# Sequence changes in a minibinder designed against FliJ

The target is the flagellar protein FliJ from Verrucomicrobiota.

Target sequence: MKKFRFPLRSVATVRSLAELRAREAFSKAVQVFVEAEQHLRAIRDRIRQFQEILLSDRGNAFRAGDQVSFLNALKQETINATKAEAEVAKARTALEAARQAWLEARRDVRVIENLETKAKQAYLHEVERENQLAMDDRASALAARHAKAS

Starting binder sequence: RPSRAERFARLLLDILESEVGYSRRRRRHGDESDDERSAAAVIDLIRAALRKGDVSASDLVQALARLMQAFQ

Predicted structure:
């Protein structure tokens, strides 16, 4: 009786490694996207605070130099928001690409696992058939031996 | 109640901290520049000075604006 050997074992190992690497890349892409979104949200929150200060009539007036610096900082934050929006869009595209690559690698692993399951089932079916034939041969030999002794 | 200058100084600190922090997270381990480490330490000192009220908010605004221009 041959031991079970799965002929595609080395392919299964390579595919499992590729799926792990793709999952890690997907996880990193999620982190990049979340950080980009949080950065954009922070910029937008600051722009709202700049605008609230600008519209406020409370407290001390700005020094002239501080008024110029304030307007320049608000302008720069608006530019930074546009740059951050582009970074989010780039991160979203990379995230979707990484997600699809991982799902493909996972699918490839599942194909190999299914083939191994079918090969193992066929092997076990053959082992049971050979065991049954061996038991039938032993029963026939025992029956012949008892008939001779009697 | 915080003055306009105090609110502006706090926003400038938030901008500096956010940009330094985001830049650090985008870099790989071991790639942090000396400028980023120095900026983080300076941000901490300025935030403490603002909490204590030892320095006027308008003076802090001017110092922070100069610091931000140096990073450009």
């Amino acid at each position: 009786m041959k031991k079970f050997r799965f002929p595609l074992r080395s392919v299964a190992t390579v595919r499992s490694l590729a799926e792990l690497r793709a999952r890690e890349a997907f996880s990193k892409a999620v982190q990049v996207f979340v950080e980009a979104e949080q950065h954009l949200r922070a910029i937008r929150d600051r722009i709202r605070q700049f605008q609230e200060i600008l519209l406020s009539d409370r407290g001390n007036a700005f020094r002239a130099g501080d008024q110029v610096s304030f307007l320049n900082a608000l302008k720069q934050e608006t530019i930074n928001a546009t740059k951050a929006e582009a970074e989010v869009a780039k991160a979203r595209t990379a995230l979707e690409a990484a997600r699809q690559a991982w799902l493909e690698a996972r699918r490839d692993v599942r194909v190999i696992e299914n083939l191994e399951t079918k090969a193992k089932q066929a092997y076990l079916h053959e082992v049971e058939r050979e065991n049954q034939l061996a038991m039938d041969d032993r029963a026939s030999a025992l029956a012949a031996r008892h008939a001779k002794a009697s | 109640r915080p003055s306009r200058a105090e609110r502006f100084a706090r926003l400038l600190l938030d901008i500096l901290e956010s940009e330094v922090g985001y830049s650090r997270r985008r870099r790989r381990h071991g790639d942090e520049s000396d400028d980023e480490r120095s900026a983080a330490a300076v941000i901490d000192l300025i935030r403490a000075a603002l909490r204590k009220g030892d320095v006027s908010a308008s003076d802090l605004v001017q110092a922070l604006a100069r610091l931000m221009q140096a990073f450009q």

All structures and effects on binding described here are computed predictions, not laboratory measurements.

## A65V

Binder A65, in helix 3, only grazes target S69. Replacing it with valine is predicted to be helpful, and the change is carried forward. V65 makes much the same light contact, so the contacts do not explain the gain.

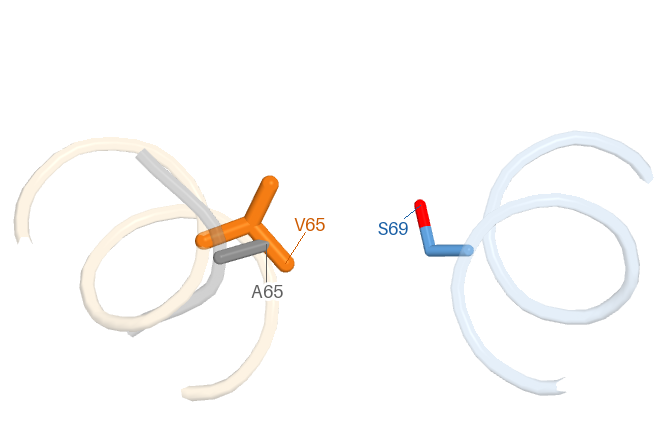
A65V beside target S69, with the old side chain in gray, the new one in orange and target residues in blue. In every panel, a dashed line is a polar contact in that particular model; the discussion ignores those that don't recur across predictions.

## R1N and R28K

Both binder arginines lie in loops: R1 near the like-charged target R58, and R28 without a lasting contact. Predicted binding is unchanged, and the mutant is set aside. Neither new residue engages the target, which suggests that any repulsion at position 1 costs little.

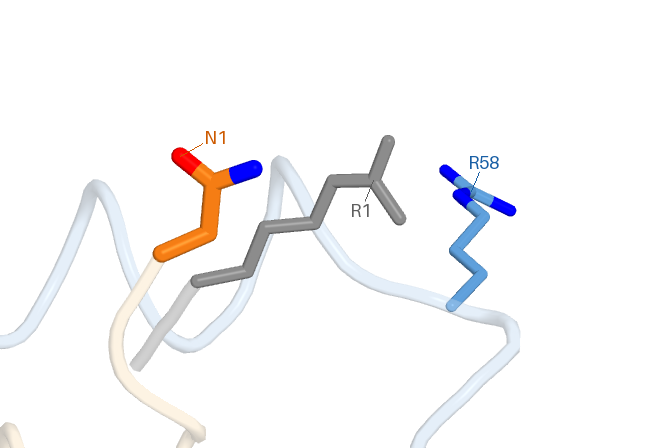
R1N with target R58.

## R28Y and V65H

This mutant replaces the binder's unengaged R28 and its V65, which brushes target S69. The pair is predicted to be harmful and is dropped. Neither new residue holds a contact, although binder E19 gains a hydrogen bond to target H39. Histidine may fit poorly beside target S69, but its effect cannot be separated from that of the tyrosine.

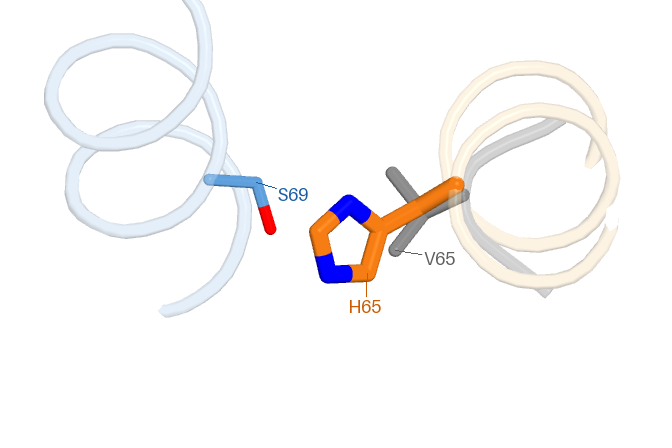
V65H with target S69.

## S56Q

Binder S56 sits in a loop, in marginal contact with target R63. Glutamine here leaves predicted binding unchanged and is not kept. Q56 makes no lasting contact, and binder S58 loses its hydrogen bonds to target R63 and D66, while binder E19 gains one to target H39. These shifts may offset each other or simply matter little.

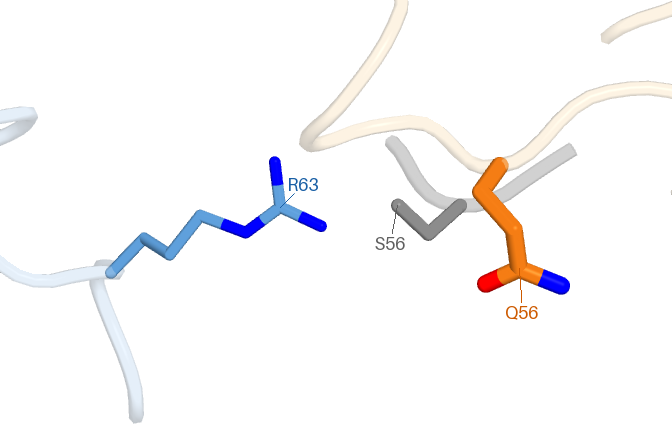
S56Q with target R63.

## R25L and R26A

In binder helix 1, R25 lightly touches target E35, and R26 forms a salt bridge with target E87 while lying near the positive target K90. The changes are predicted to be harmless, but are not adopted. L25 packs against target E35, A26 loses contact, and binder E19 again bonds to target H39. The salt bridge seems dispensable, perhaps because the nearby like charge offsets it.

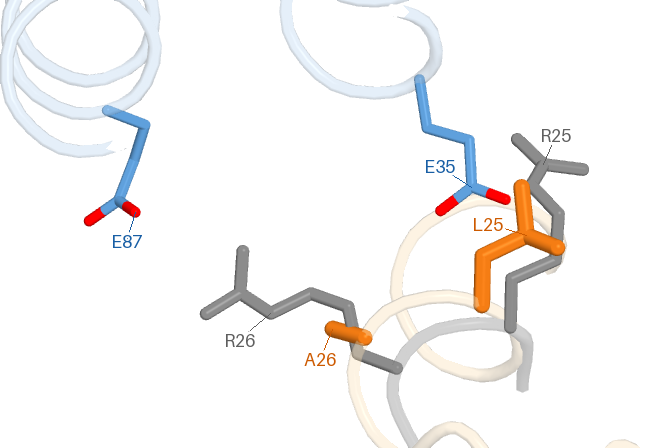
R25L and R26A with target E35 and E87.

## S58E

Binder S58, in helix 3, rests against target R63 and hydrogen-bonds to both it and target D66. With glutamate, predicted binding is unchanged, so serine stays. E58 keeps the packing but not the hydrogen bonds, and binder V65 settles against target S69. Those bonds probably add little, as is common where water competes for them.

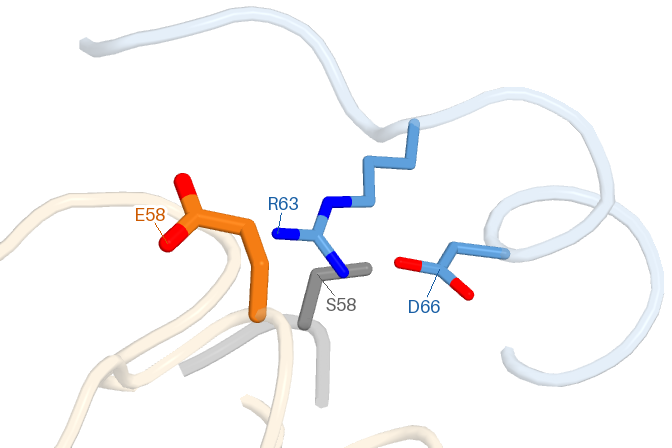
S58E with target R63 and D66.

## R4Y, A5V, L11F and S58V

In binder helix 1, R4 lies against target I53 and F62 and bonds to the backbone of target S56, A5 grazes target F62, and L11 packs against target R46, Q49 and F50. Binder S58 bonds to target R63 and D66. Predicted binding is greatly reduced, and the mutant is discarded. The model finds no reliable placement for it. The new aromatic rings may crowd the interface, though no single change can be blamed.

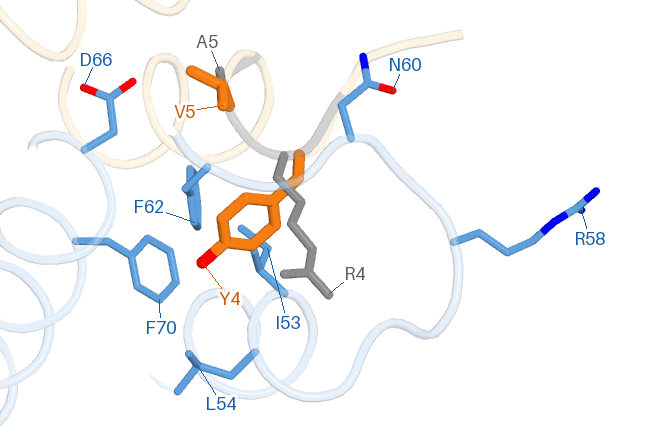
R4Y and A5V laid onto the earlier design's pose, with target residues including I53, F62 and D66.

## S58V

Here valine alone replaces binder S58, the hydrogen-bond partner of target R63 and D66. The change is predicted to be harmless and is not retained. V58 still packs against target R63, while binder V61 and Q62 pick up target D66 and binder Y22 reaches target E35. This tolerance points to the helix 1 changes as the likely problem in the previous mutant.

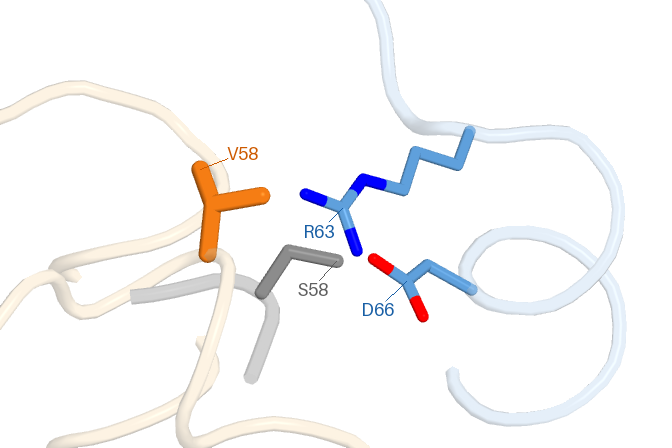
S58V with target R63 and D66.

## R4K and A5I

Binder R4 contacts target I53, F62 and the S56 backbone, while its neighbor A5 only just reaches target F62. Predicted binding is improved, and this mutant becomes the best design so far. K4 preserves the arginine's contacts and also packs against target S56, and I5 lies against target F62 and D66. Better nonpolar coverage of the F62 ring plausibly outweighs a lost salt bridge between binder D59 and target R63, although the changes are not tested separately.

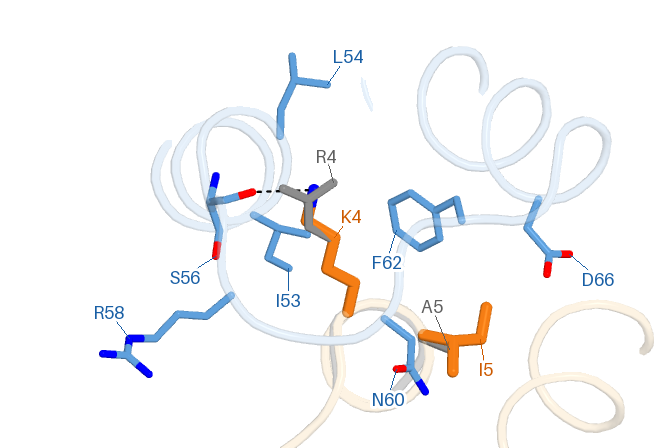
R4K and A5I with target residues including I53, S56, F62 and D66.

## L11Q, I15V, R25E and R28K

Binder L11 and I15 both cover target R46 and F50, with L11 extending to target Q49 and I15 to target E77. Binder R25 skims target E35, and binder R28 is unengaged. Together the changes are predicted to be very harmful and are rejected. No dependable complex emerges. A polar residue at 11 and a shorter one at 15 would cover target F50 less well, and E25 could repel target E35, but these remain inferences.

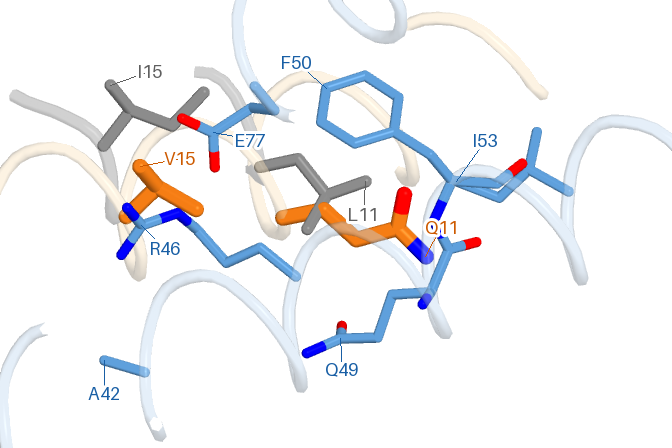
I15V and L11Q laid onto the earlier design's pose, with target residues including R46, Q49, F50 and E77.

## K4Q, I5L, F8R and L11I

Binder K4 and I5 flank target F62, and binder L11 meets target R46, Q49 and F50. Between them, binder F8 nestles among target F50, F62, S69, F70 and A73. Predicted binding is sharply reduced, and none of the changes is kept. The binder's position becomes uncertain. Placing a charge in the largely aromatic pocket is the likeliest cause, although F8R is not isolated.

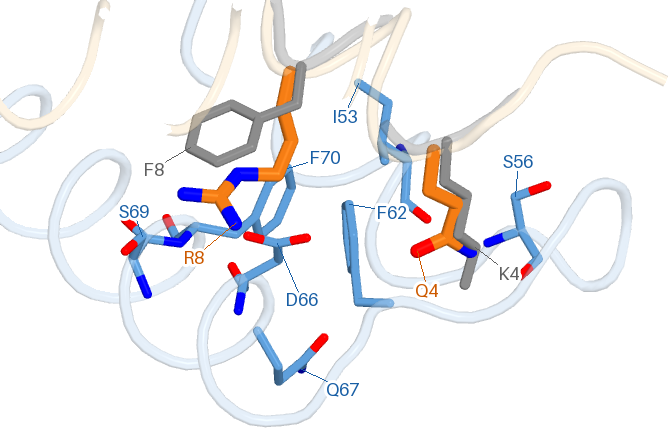
F8R and K4Q laid onto the earlier design's pose, with target residues including I53, F62, S69 and F70.

## K4G

Binder K4 packs against target I53, S56 and F62 and bonds to the S56 backbone. Glycine is predicted to be harmful, so lysine remains. G4 makes only faint contact with target I53, R58 and F62, and farther along, binder Y22 parts from target A36. Glycine offers no side chain for packing and may also loosen the start of helix 1.

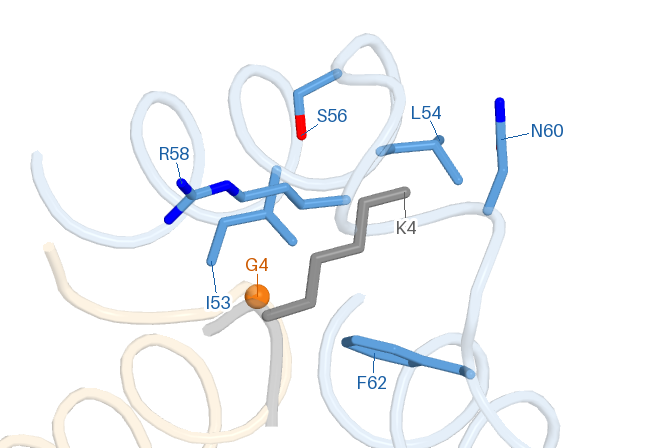
K4G with target residues including I53, S56, R58 and F62.

## R7V, L11R, I15M and R28Q

In the binder, R7 leans on target I53, L11 and I15 share target R46 and F50, and R28 has no stable partner. Predicted binding is strongly reduced, and the mutant is abandoned. V7 touches target I53 and R58, and R11 bonds to target Q49 while lying against target F50 and I53. M15 retains only target R46, and Q28 stays unengaged. Binder F8 moves toward target I53 and away from target F62 and S69, suggesting that the changes jointly shift helix 1 out of its favored seat.

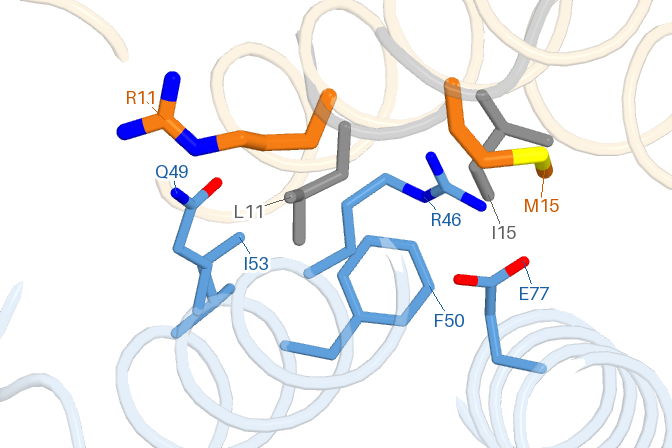
L11R and I15M with target R46, Q49, F50, I53 and E77.

## S18G, E19H, R26M and Q72T

In binder helix 1, S18 and E19 hydrogen-bond to target R46 and H39, respectively, and R26 lies near the like-charged target K90. The binder's last residue, Q72, rests on target Q76. This combination is predicted to be helpful and is carried forward.

G18 only brushes target H39 and R46, but H19 packs against target H39, I43 and N80 and bonds to target R46 and E77. M26 covers target V32 and E35, and T72 bonds to target N80. Elsewhere, binder Y22 bonds to target E87, binder R25 forms a salt bridge with target E35, and binder M68 reaches target A73. Histidine, which can both donate and accept hydrogen bonds, seems suited to this mixed-charge patch, but the credit belongs to the set.

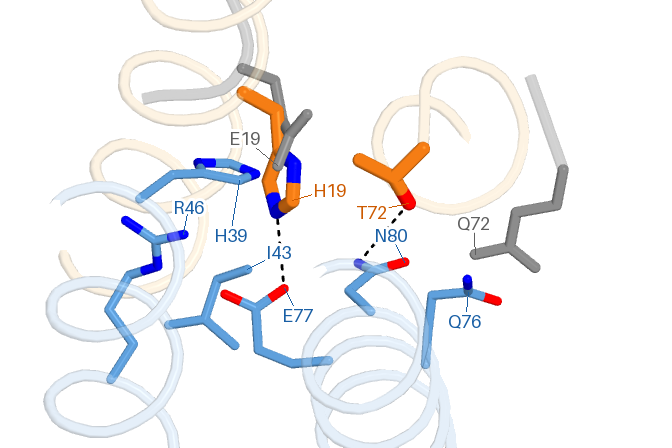
E19H and Q72T with target H39, I43, R46, Q76, E77 and N80.

## M68G

Binder M68, in helix 3, lies across target A73, Q76 and E77. Glycine is predicted to be highly harmful and is not adopted. G68 loses these contacts, and binder H19 loses its hold on target I43, R46 and E77, with only a bond from binder S58 to target D66 gained. The methionine probably both fills space and supports the neighboring polar network, and glycine may weaken the helix too.

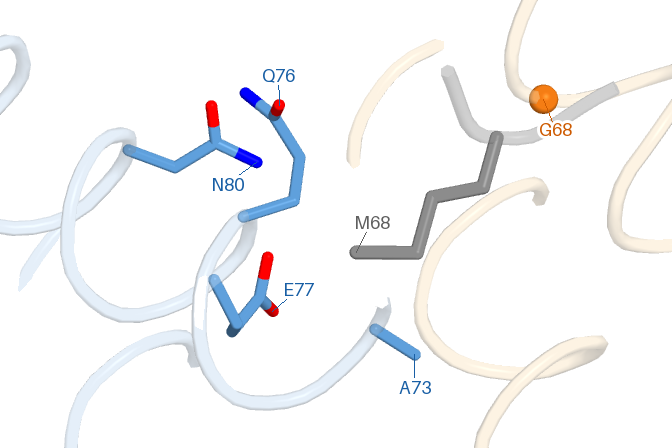
M68G with target A73, Q76, E77 and N80.

## K4A

Alanine replaces binder K4, which contacts target I53, S56 and F62. Predicted binding is unchanged, and the best design so far keeps its lysine. A4 packs against target F62 alone, so the long chain, charge and backbone hydrogen bond appear optional. The contrast with glycine suggests that a small, helix-favoring side chain is enough.

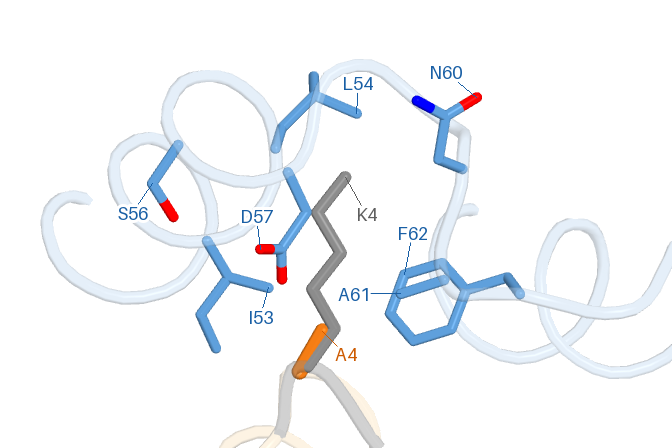
K4A with target residues including I53, S56 and F62.

## Final design

The best design overall carries A65V, R4K, A5I, S18G, E19H, R26M and Q72T. Its predicted binding is greatly improved over the start, and its interface is modelled with confidence.

Final binder sequence: RPSKIERFARLLLDILEGHVGYSRRMRRHGDESDDERSAAAVIDLIRAALRKGDVSASDLVQALVRLMQAFT

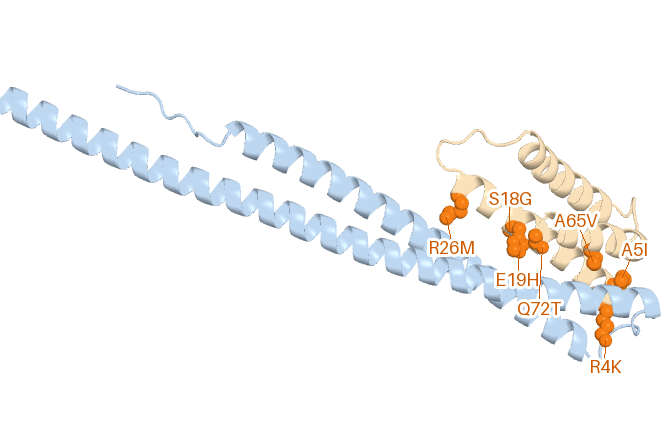
The final complex, with the target in pale blue, the binder in pale orange and side chains that differ from the start as orange spheres.

## What the predictions favor

The predictions favor a nonpolar stripe along binder helix 1: isoleucine at 5 against target F62, phenylalanine at 8 among target F50, F62 and F70, and leucine at 11 and isoleucine at 15 over target F50 and R46. Every mutant altering 8, 11 or 15 has much weaker predicted binding, though each carries several changes. In helix 3, the model favors methionine at 68 across target A73, Q76 and E77, and valine at 65 beside target S69.

Farther along, the favored arrangement mixes packing with polar contacts. Binder H19 links target R46 and E77, binder Y22 and T72 bond to target E87 and N80, binder R25 pairs with target E35, and binder M26 covers target V32. Their individual contributions are unresolved.

Binder position 4 accepts lysine or alanine, and positions 1, 56 and 58 tolerate the replacements tried. The predictions argue against glycine at 4 or 68 and, less directly, against polar or charged residues at 8 and 11 or extra aromatic bulk at 4 and 11.